The starting design is a 115-residue nanobody modelled against a protein from the gammaproteobacterial prophage PssSM-03. All structures and binding outcomes here are computed, not measured.

Target sequence: MSTVFDMDLFLTGVLTGSHTTRQRHLRQAKAIQTAIAERWQRDNPWTWQRKHLSWFLNHHLNQHTQSTRYYYLLTMQLLTRRLGKSWQFNL

Starting nanobody: QLQLVESGGGLVQAGGSMRLSCAASRNTSNFPMGWHRQAPGKQRELVAKIDDDTPDYADSVKGRFTISRDNTKNTVYLQMNSLKVEDTAVYYCAALSYLRRESYWGQGTQVTVSS

Predicted complex (target, then binder):
């Protein structure tokens, strides 16, 4: 029986920067994964569509500071790049 | 159809050493591979990973744990030294199949570190 799709291994090729920066991106990517899995039962990023990430942005970010919202946007850009997509998102 | 089987777990005294093995059912030399652990009531956490022969470790295990790979046996190892009671957990091997776009997990092996 499977566990949640391994986001750590998935992002190995795109995470750069300091250890702290990589940890923040990874934590945020896992938060996005959990939310999408709860809403659509899709924990595998290869099955995601732009609407899933747009929903997360619109649903979760109104309760965060502007800097936290910006960093989530950067994390979503990393996910989009790893998926080979060119999706664009606005705050 | 990638199957992963962990072995080597068991009971060990604090300060001791233990080596875990993860045998793969086929060649995984080009796959990112990792070891995760889950203590009771806690979230599963990454312990070590290896991609293209470059290892990386969680801060809590750096200097004590070593991940390695033997491509002739399709096996990934986790050498654990200077074990602490807080290392007690079920240890899982994981692999990411680029071609299948899926992750694979073993069933886990229990490591118990007694004081």
């Amino acid at each position: 029986m499977s566990t949640v799709f391994d986001m750590d291994l998935f992002l190995t090729g795109v995470l750069t920067g300091s250890h702290t920066t990589r940890q923040r991106h990874l934590r945020q990517a896992k938060a996005i994964q959990t939310a999408i899995a709860e809403r659509w039962q899709r924990d595998n990023p290869w099955t995601w569509q732009r609407k899933h990430l747009s929903w997360f942005l619109n649903h979760h970010l109104n309760q965060h500071t502007q800097s936290t919202r910006y960093y989530y946007l950067l994390t979503m850009q990393l996910l989009t790049r790893r998926l080979g997509k060119s999706w664009q998102f606005n705050l | 159809q990638l199957q992963l089987v962990e072995s080597g777990g068991g009971l060990v005294q604090a300060g001791g050493s233990m080596r875990l093995s993860c045998a793969a059912s086929r060649n995984t030399s080009n796959f990112p591979m990792g070891w995760h652990r889950q203590a009771p009531g806690k979230q599963r956490e990454l312990v070590a990973k290896i991609d293209d022969d470059t290892p990386d470790y969680a801060d809590s295990v750096k200097g004590r744990f070593t991940i390695s790979r033997d491509n002739t046996k399709n096996t990934v190892y986790l050498q654990m030294n200077s074990l602490k009671v807080e290392d007690t957990a079920v240890y899982y091997c994981a692999a990411l199949s680029y071609l299948r776009r899926e992750s694979y997990w073993g069933q886990g092996t229990q490591v118990t570190v007694s004081s």

Numbering is sequential along each chain, and residues belong to the nanobody unless labelled as the target's. In CDR3, L96 rests against target F5, L9 and F10, R101 against target W46, and S103 against target F5. P32 in CDR1 meets target L9, while K49 and D51 in CDR2 meet target T12. From the framework, H36, L46 and W105 cover target D6 and D8, and D59 hydrogen-bonds to target H19. This design is the first baseline.

The first variant combines A94I, L96I, R101M and S103L, replacing those three CDR3 contacts and an alanine that grazes target D6 and L9. It ranks far worse. No reliable pose emerges, so the contacts cannot say which change is responsible.

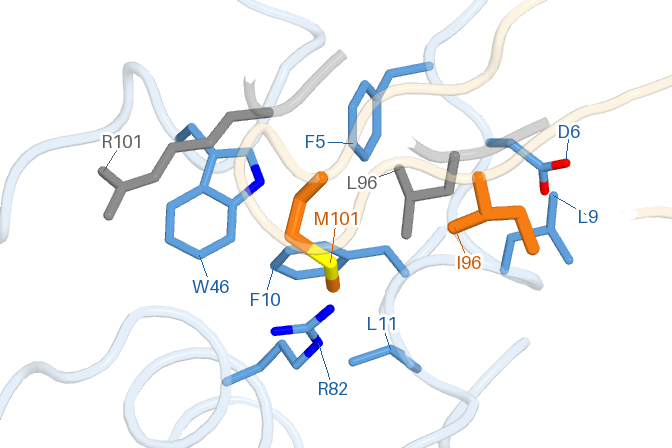
R101M and L96I are overlaid on the baseline pose near target F5, L9, F10 and W46, with old side chains gray, new ones orange and target residues blue. The close-ups each come from a single predicted structure, whose polar contacts are dashed; some don't hold up in repeat predictions, and the text doesn't count them.

S103K replaces the serine that touches target F5 and hydrogen-bonds to the backbone of target D6. Predicted affinity decreases sharply, and the placement becomes uncertain. A long, charged lysine may be unable to reproduce that close backbone contact.

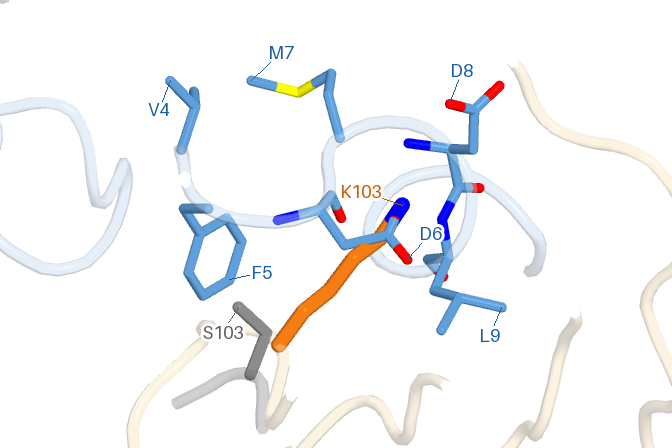
S103K is overlaid on the baseline pose beside target F5, D6 and D8.

Next come P32M, D51I, L96M and E102M. P32 touches target L9, D51 target T12, and L96 the target's F5/L9/F10 patch, while E102 in CDR3 only brushes target F5 and N44. The variant badly underperforms in silico, leaving no dependable pose to explain why.

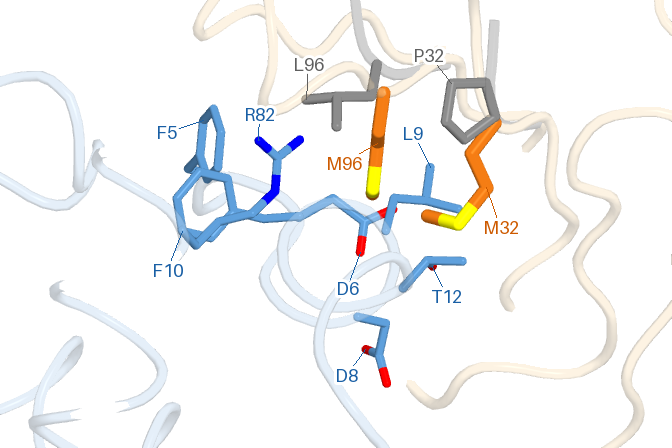
L96M and P32M are superimposed on the baseline pose by target F5, L9, F10 and T12.

E102R and S103Q change that peripheral glutamate and the serine bonded to target D6. The pair ranks better and becomes the baseline. Q103 keeps the hydrogen bond and lies against both target F5 and D6, while R102 only skims target F5 and W46. L96 trades target F5 for W46, and K49 gains a bond to the backbone of target D8. Glutamine's longer, neutral reach plausibly helps, though neither change is isolated.

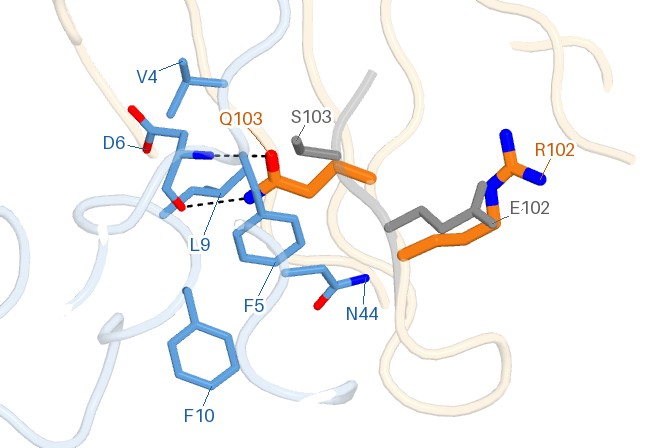
S103Q and E102R appear with target F5, D6 and N44.

R101V alters the arginine that lies against target W46 and bonds through its own backbone to target N44. This is a much poorer predicted binder, with no settled pose. Short, branched valine probably cannot cover the tryptophan as arginine does.

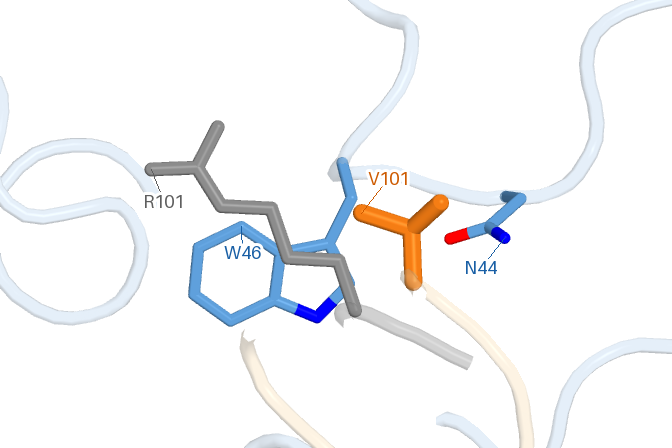
R101V is shown beside target N44 and W46.

R101W puts an aromatic ring at the same contact with target W46. It ranks far worse and cannot be placed reliably. Size alone seems insufficient, so arginine's flexibility or positive charge, which suits an aromatic face, may matter.

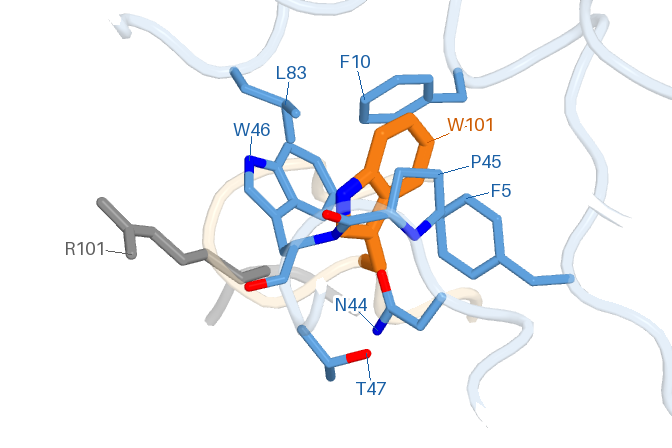
R101W is laid onto the baseline pose near target N44, P45 and W46.

A95I enlarges a CDR3 alanine that scarcely reaches target L9. Predicted affinity drops steeply, and no clear pose remains. The extra bulk may disturb the base of the loop.

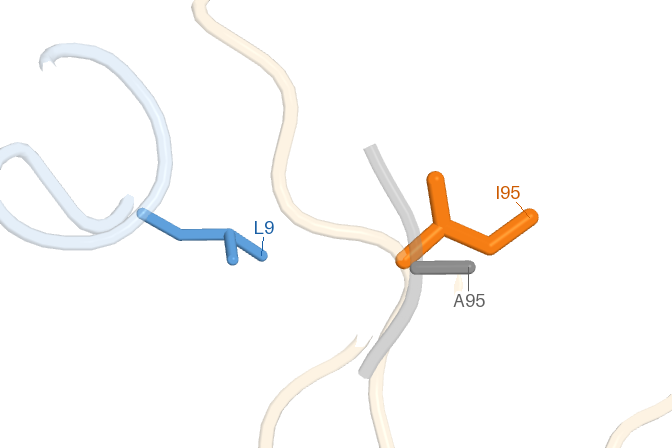
A95I is overlaid on the baseline pose next to target L9.

P32V replaces the CDR1 proline, which by now only grazes target L9. It outperforms the baseline in silico and is kept. V32 settles against target T12, while H36 and K49 gain contact with target L9. Valine may let this face of the nanobody seat more closely.

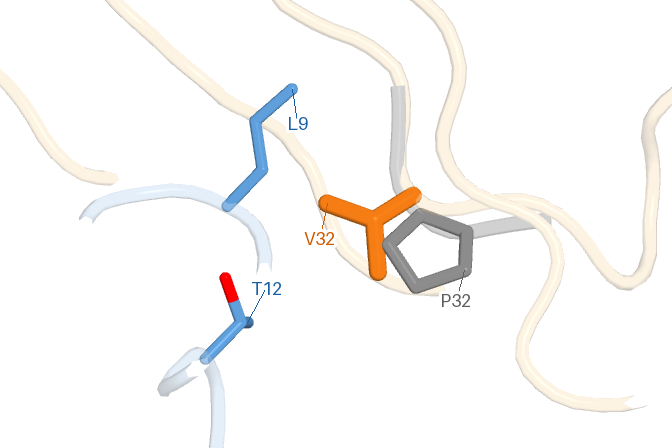
P32V appears with target L9 and T12.

N30S changes a CDR1 residue with no persistent target contact. It ranks about the same, so the baseline stays. Serine makes no lasting contact either.

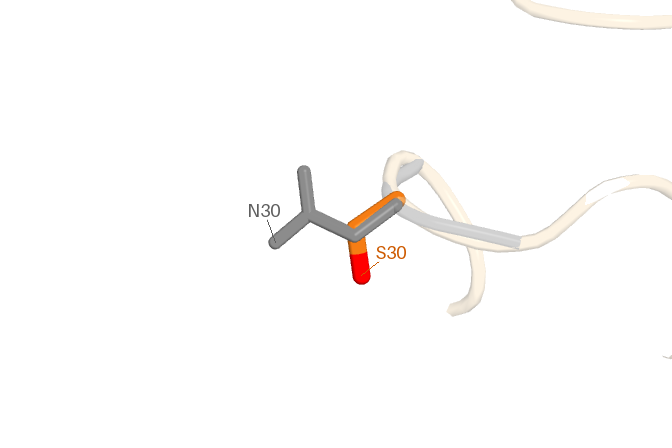
N30S is shown with no target residue close enough to draw.

N30S is then combined with D56E in CDR2 and Y98F and R100E in CDR3. Only Y98 steadily engages the target, touching its W46 and R82 and bonding to the backbone of its L9 and T12. Predicted affinity increases, and all four changes carry forward. F98 keeps the ring contacts without the hydrogen bonds, and the other three still make no steady contact. The hydroxyl looks dispensable, but the contacts do not explain the gain.

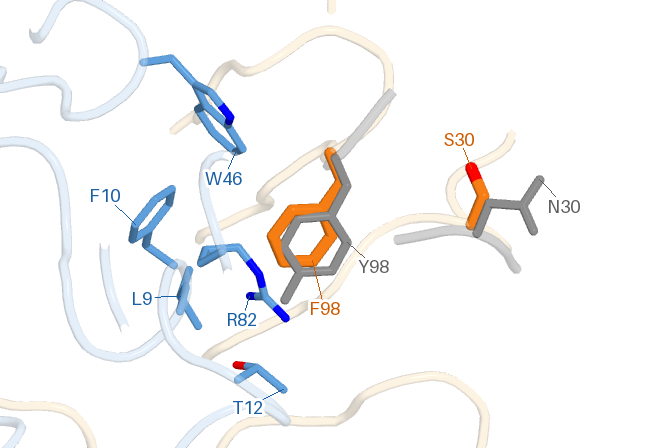
Y98F and N30S are shown with target L9, T12, W46 and R82.

Q103F replaces the glutamine that meets target F5 and bonds to the backbone of target D6. The variant ranks far worse. The pose shifts, putting F103 against target Y70 and L73. Phenylalanine's side chain cannot form that hydrogen bond, which may help hold the original alignment.

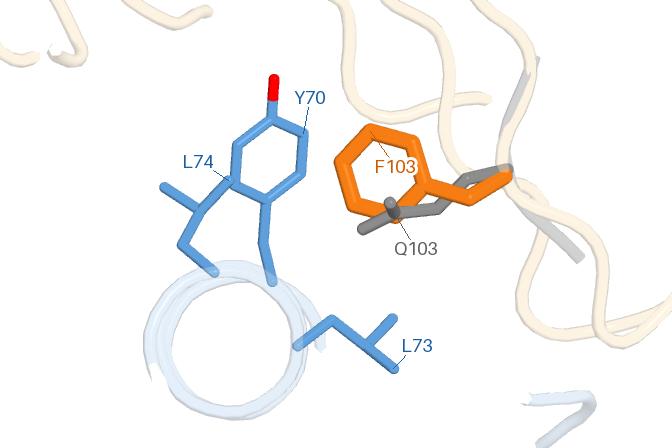
Q103F appears near target Y70, L73 and L74, with the old binder laid onto the new pose.

L96I and F98V change the leucine now touching target F5, L9 and W46 and the ring against target W46 and R82. The result is a poorer predicted binder. I96 exchanges target F5 for F10, and V98 retains only target R82. Losing the ring's contact with the tryptophan is a plausible cost, though either change could contribute.

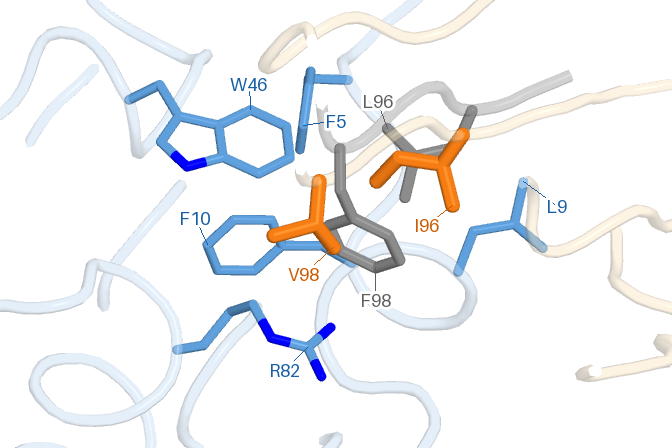
L96I and F98V are shown among target F5, L9, F10, W46 and R82.

G34N, L96E, R101T and Q103P alter a CDR1 glycine that brushes target L9, plus three CDR3 residues spanning target F5, D6, L9 and W46. Predicted affinity decreases greatly, with no trustworthy pose. A charge in the hydrophobic patch or a proline in the loop could each be disruptive.

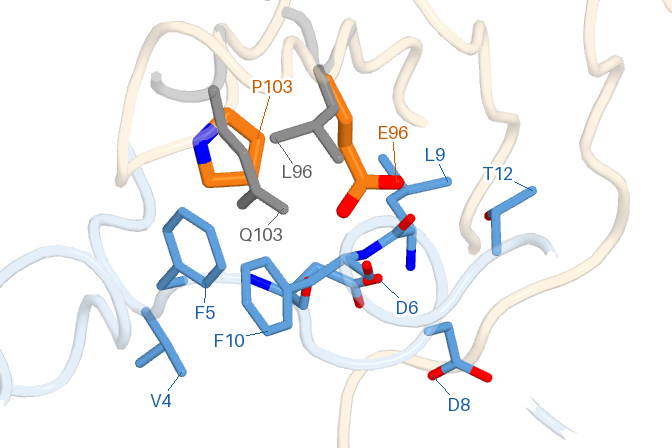
L96E and Q103P are overlaid on the baseline pose near target F5, D6, L9 and F10.

K49Y replaces a lysine that lies along target L9 and T12, bonding to that threonine and to the backbone of target D8. It underperforms in silico. Y49 touches only target T12, while V32 and D51 lose that residue. Framework R44 gains a salt bridge to target D6, apparently too little to offset the lost bonds and packing.

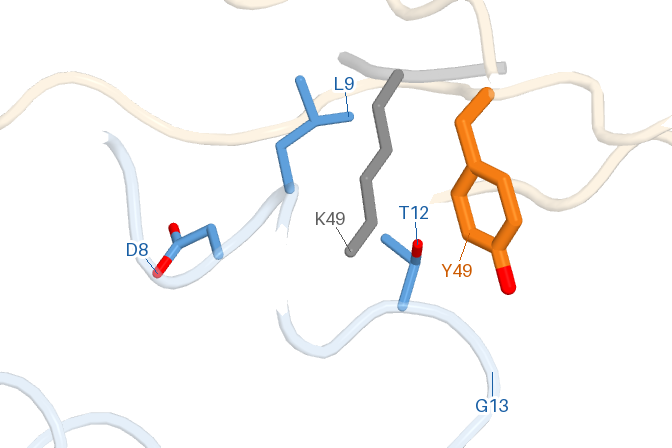
K49Y appears beside target D8, L9 and T12.

V32Q, L96I, R101F and Q103F change the valine on target T12 and the CDR3 contacts with target F5, D6, L9 and W46. This variant ranks far worse, and its pose is unresolved. Q103F was already damaging alone, but the other changes may add to the loss.

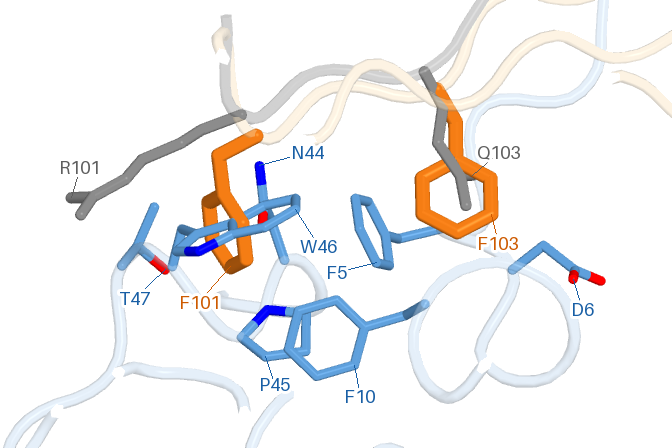
R101F and Q103F are superimposed on the baseline pose by target F5, D6, N44 and W46.

D51L replaces the CDR2 aspartate resting against target T12. It gives a better predicted binder, which becomes the baseline. L51 keeps the contact, and L96 gains target F10. Leucine probably suits the threonine's methyl group better than a carboxylate, which is costly to shield from water.

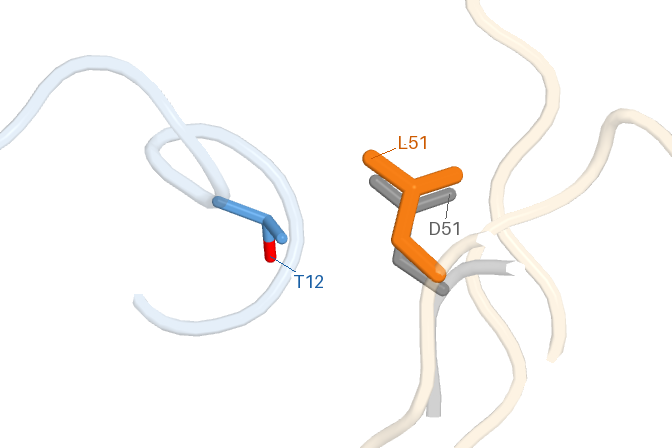
D51L is shown next to target T12.

G34R, F98S, R101Q and Q103L alter the glycine near target L9, two residues against target W46, and the glutamine bonded to target D6. The combination heavily underperforms in silico and has no convincing pose. Crowding and lost CDR3 contacts are possible causes that cannot be separated here.

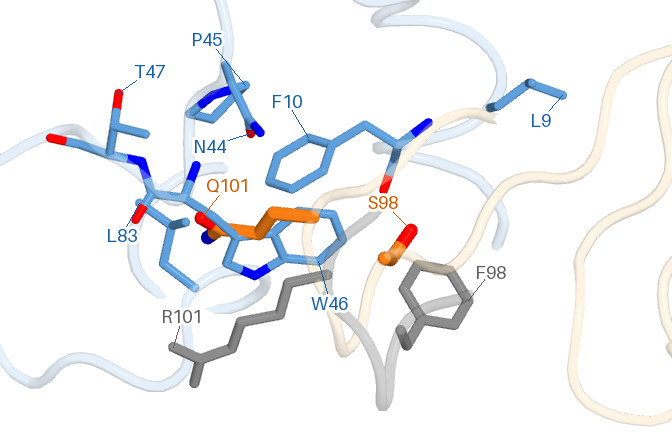
F98S and R101Q are laid onto the baseline pose near target F10, N44 and W46.

V32L, K49T, L51N and Q103L replace the three residues around target T12 and the glutamine at target F5 and D6. Predicted affinity falls sharply. The nanobody sits elsewhere, with L32 on target L74, T49 grazing target Y70 and L74, N51 bonded to target T21, and L103 against target Q66, S67 and Y70. Changing both regions together may leave too little to hold the original site.

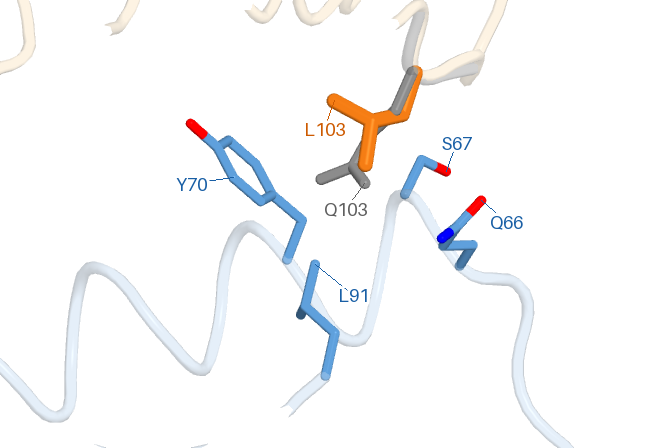
Q103L appears by target Q66, S67 and Y70, with the old binder laid onto the new pose.

Q103H puts a polar ring in place of the glutamine at target F5 and D6. It ranks far worse, with no reliable placement. Histidine can form hydrogen bonds, but its rigid ring may present them at the wrong angle.

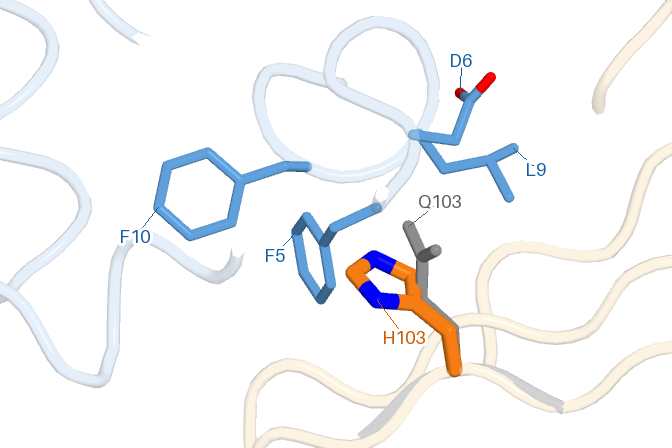
Q103H is overlaid on the baseline pose near target F5, D6, L9 and F10.

The best design overall is the D51L variant, which also carries N30S, P32V, D56E, Y98F, R100E, E102R and S103Q. It ranks far better than the start, and its interface is confidently predicted.

Final nanobody: QLQLVESGGGLVQAGGSMRLSCAASRNTSSFVMGWHRQAPGKQRELVAKILDDTPEYADSVKGRFTISRDNTKNTVYLQMNSLKVEDTAVYYCAALSFLERRQYWGQGTQVTVSS

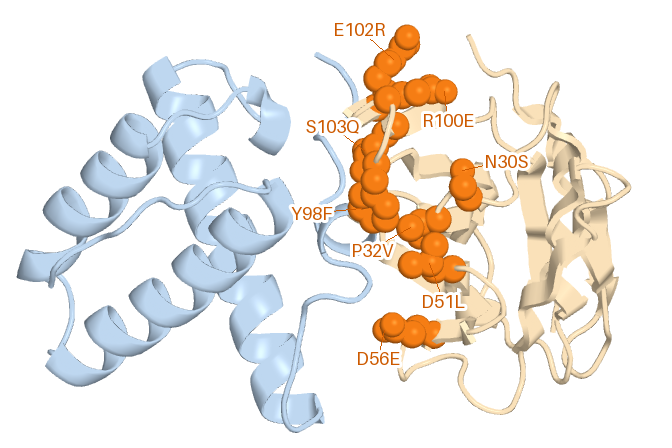
The final complex shows the target in pale blue and the nanobody in pale orange, with side chains that differ from the start as orange spheres.

The predictions favor a binder that covers target L9, F10 and W46 with leucine at 96, flanked at the tryptophan by an aromatic ring at 98 and arginine at 101. The evidence for 96 and 98 comes only from combined changes. At 103 they favor a neutral, polar side chain without a ring, such as glutamine or serine, that can bond to the backbone of target D6. Around target T12 they prefer hydrophobic V32 and L51, with K49 supplying hydrogen bonds. Framework H36 and D59 bond to target D6 and H19 respectively, though neither was varied. The changes to avoid are lysine or rings at 103, valine or tryptophan at 101, tyrosine at 49, and a bulky residue such as isoleucine at 95.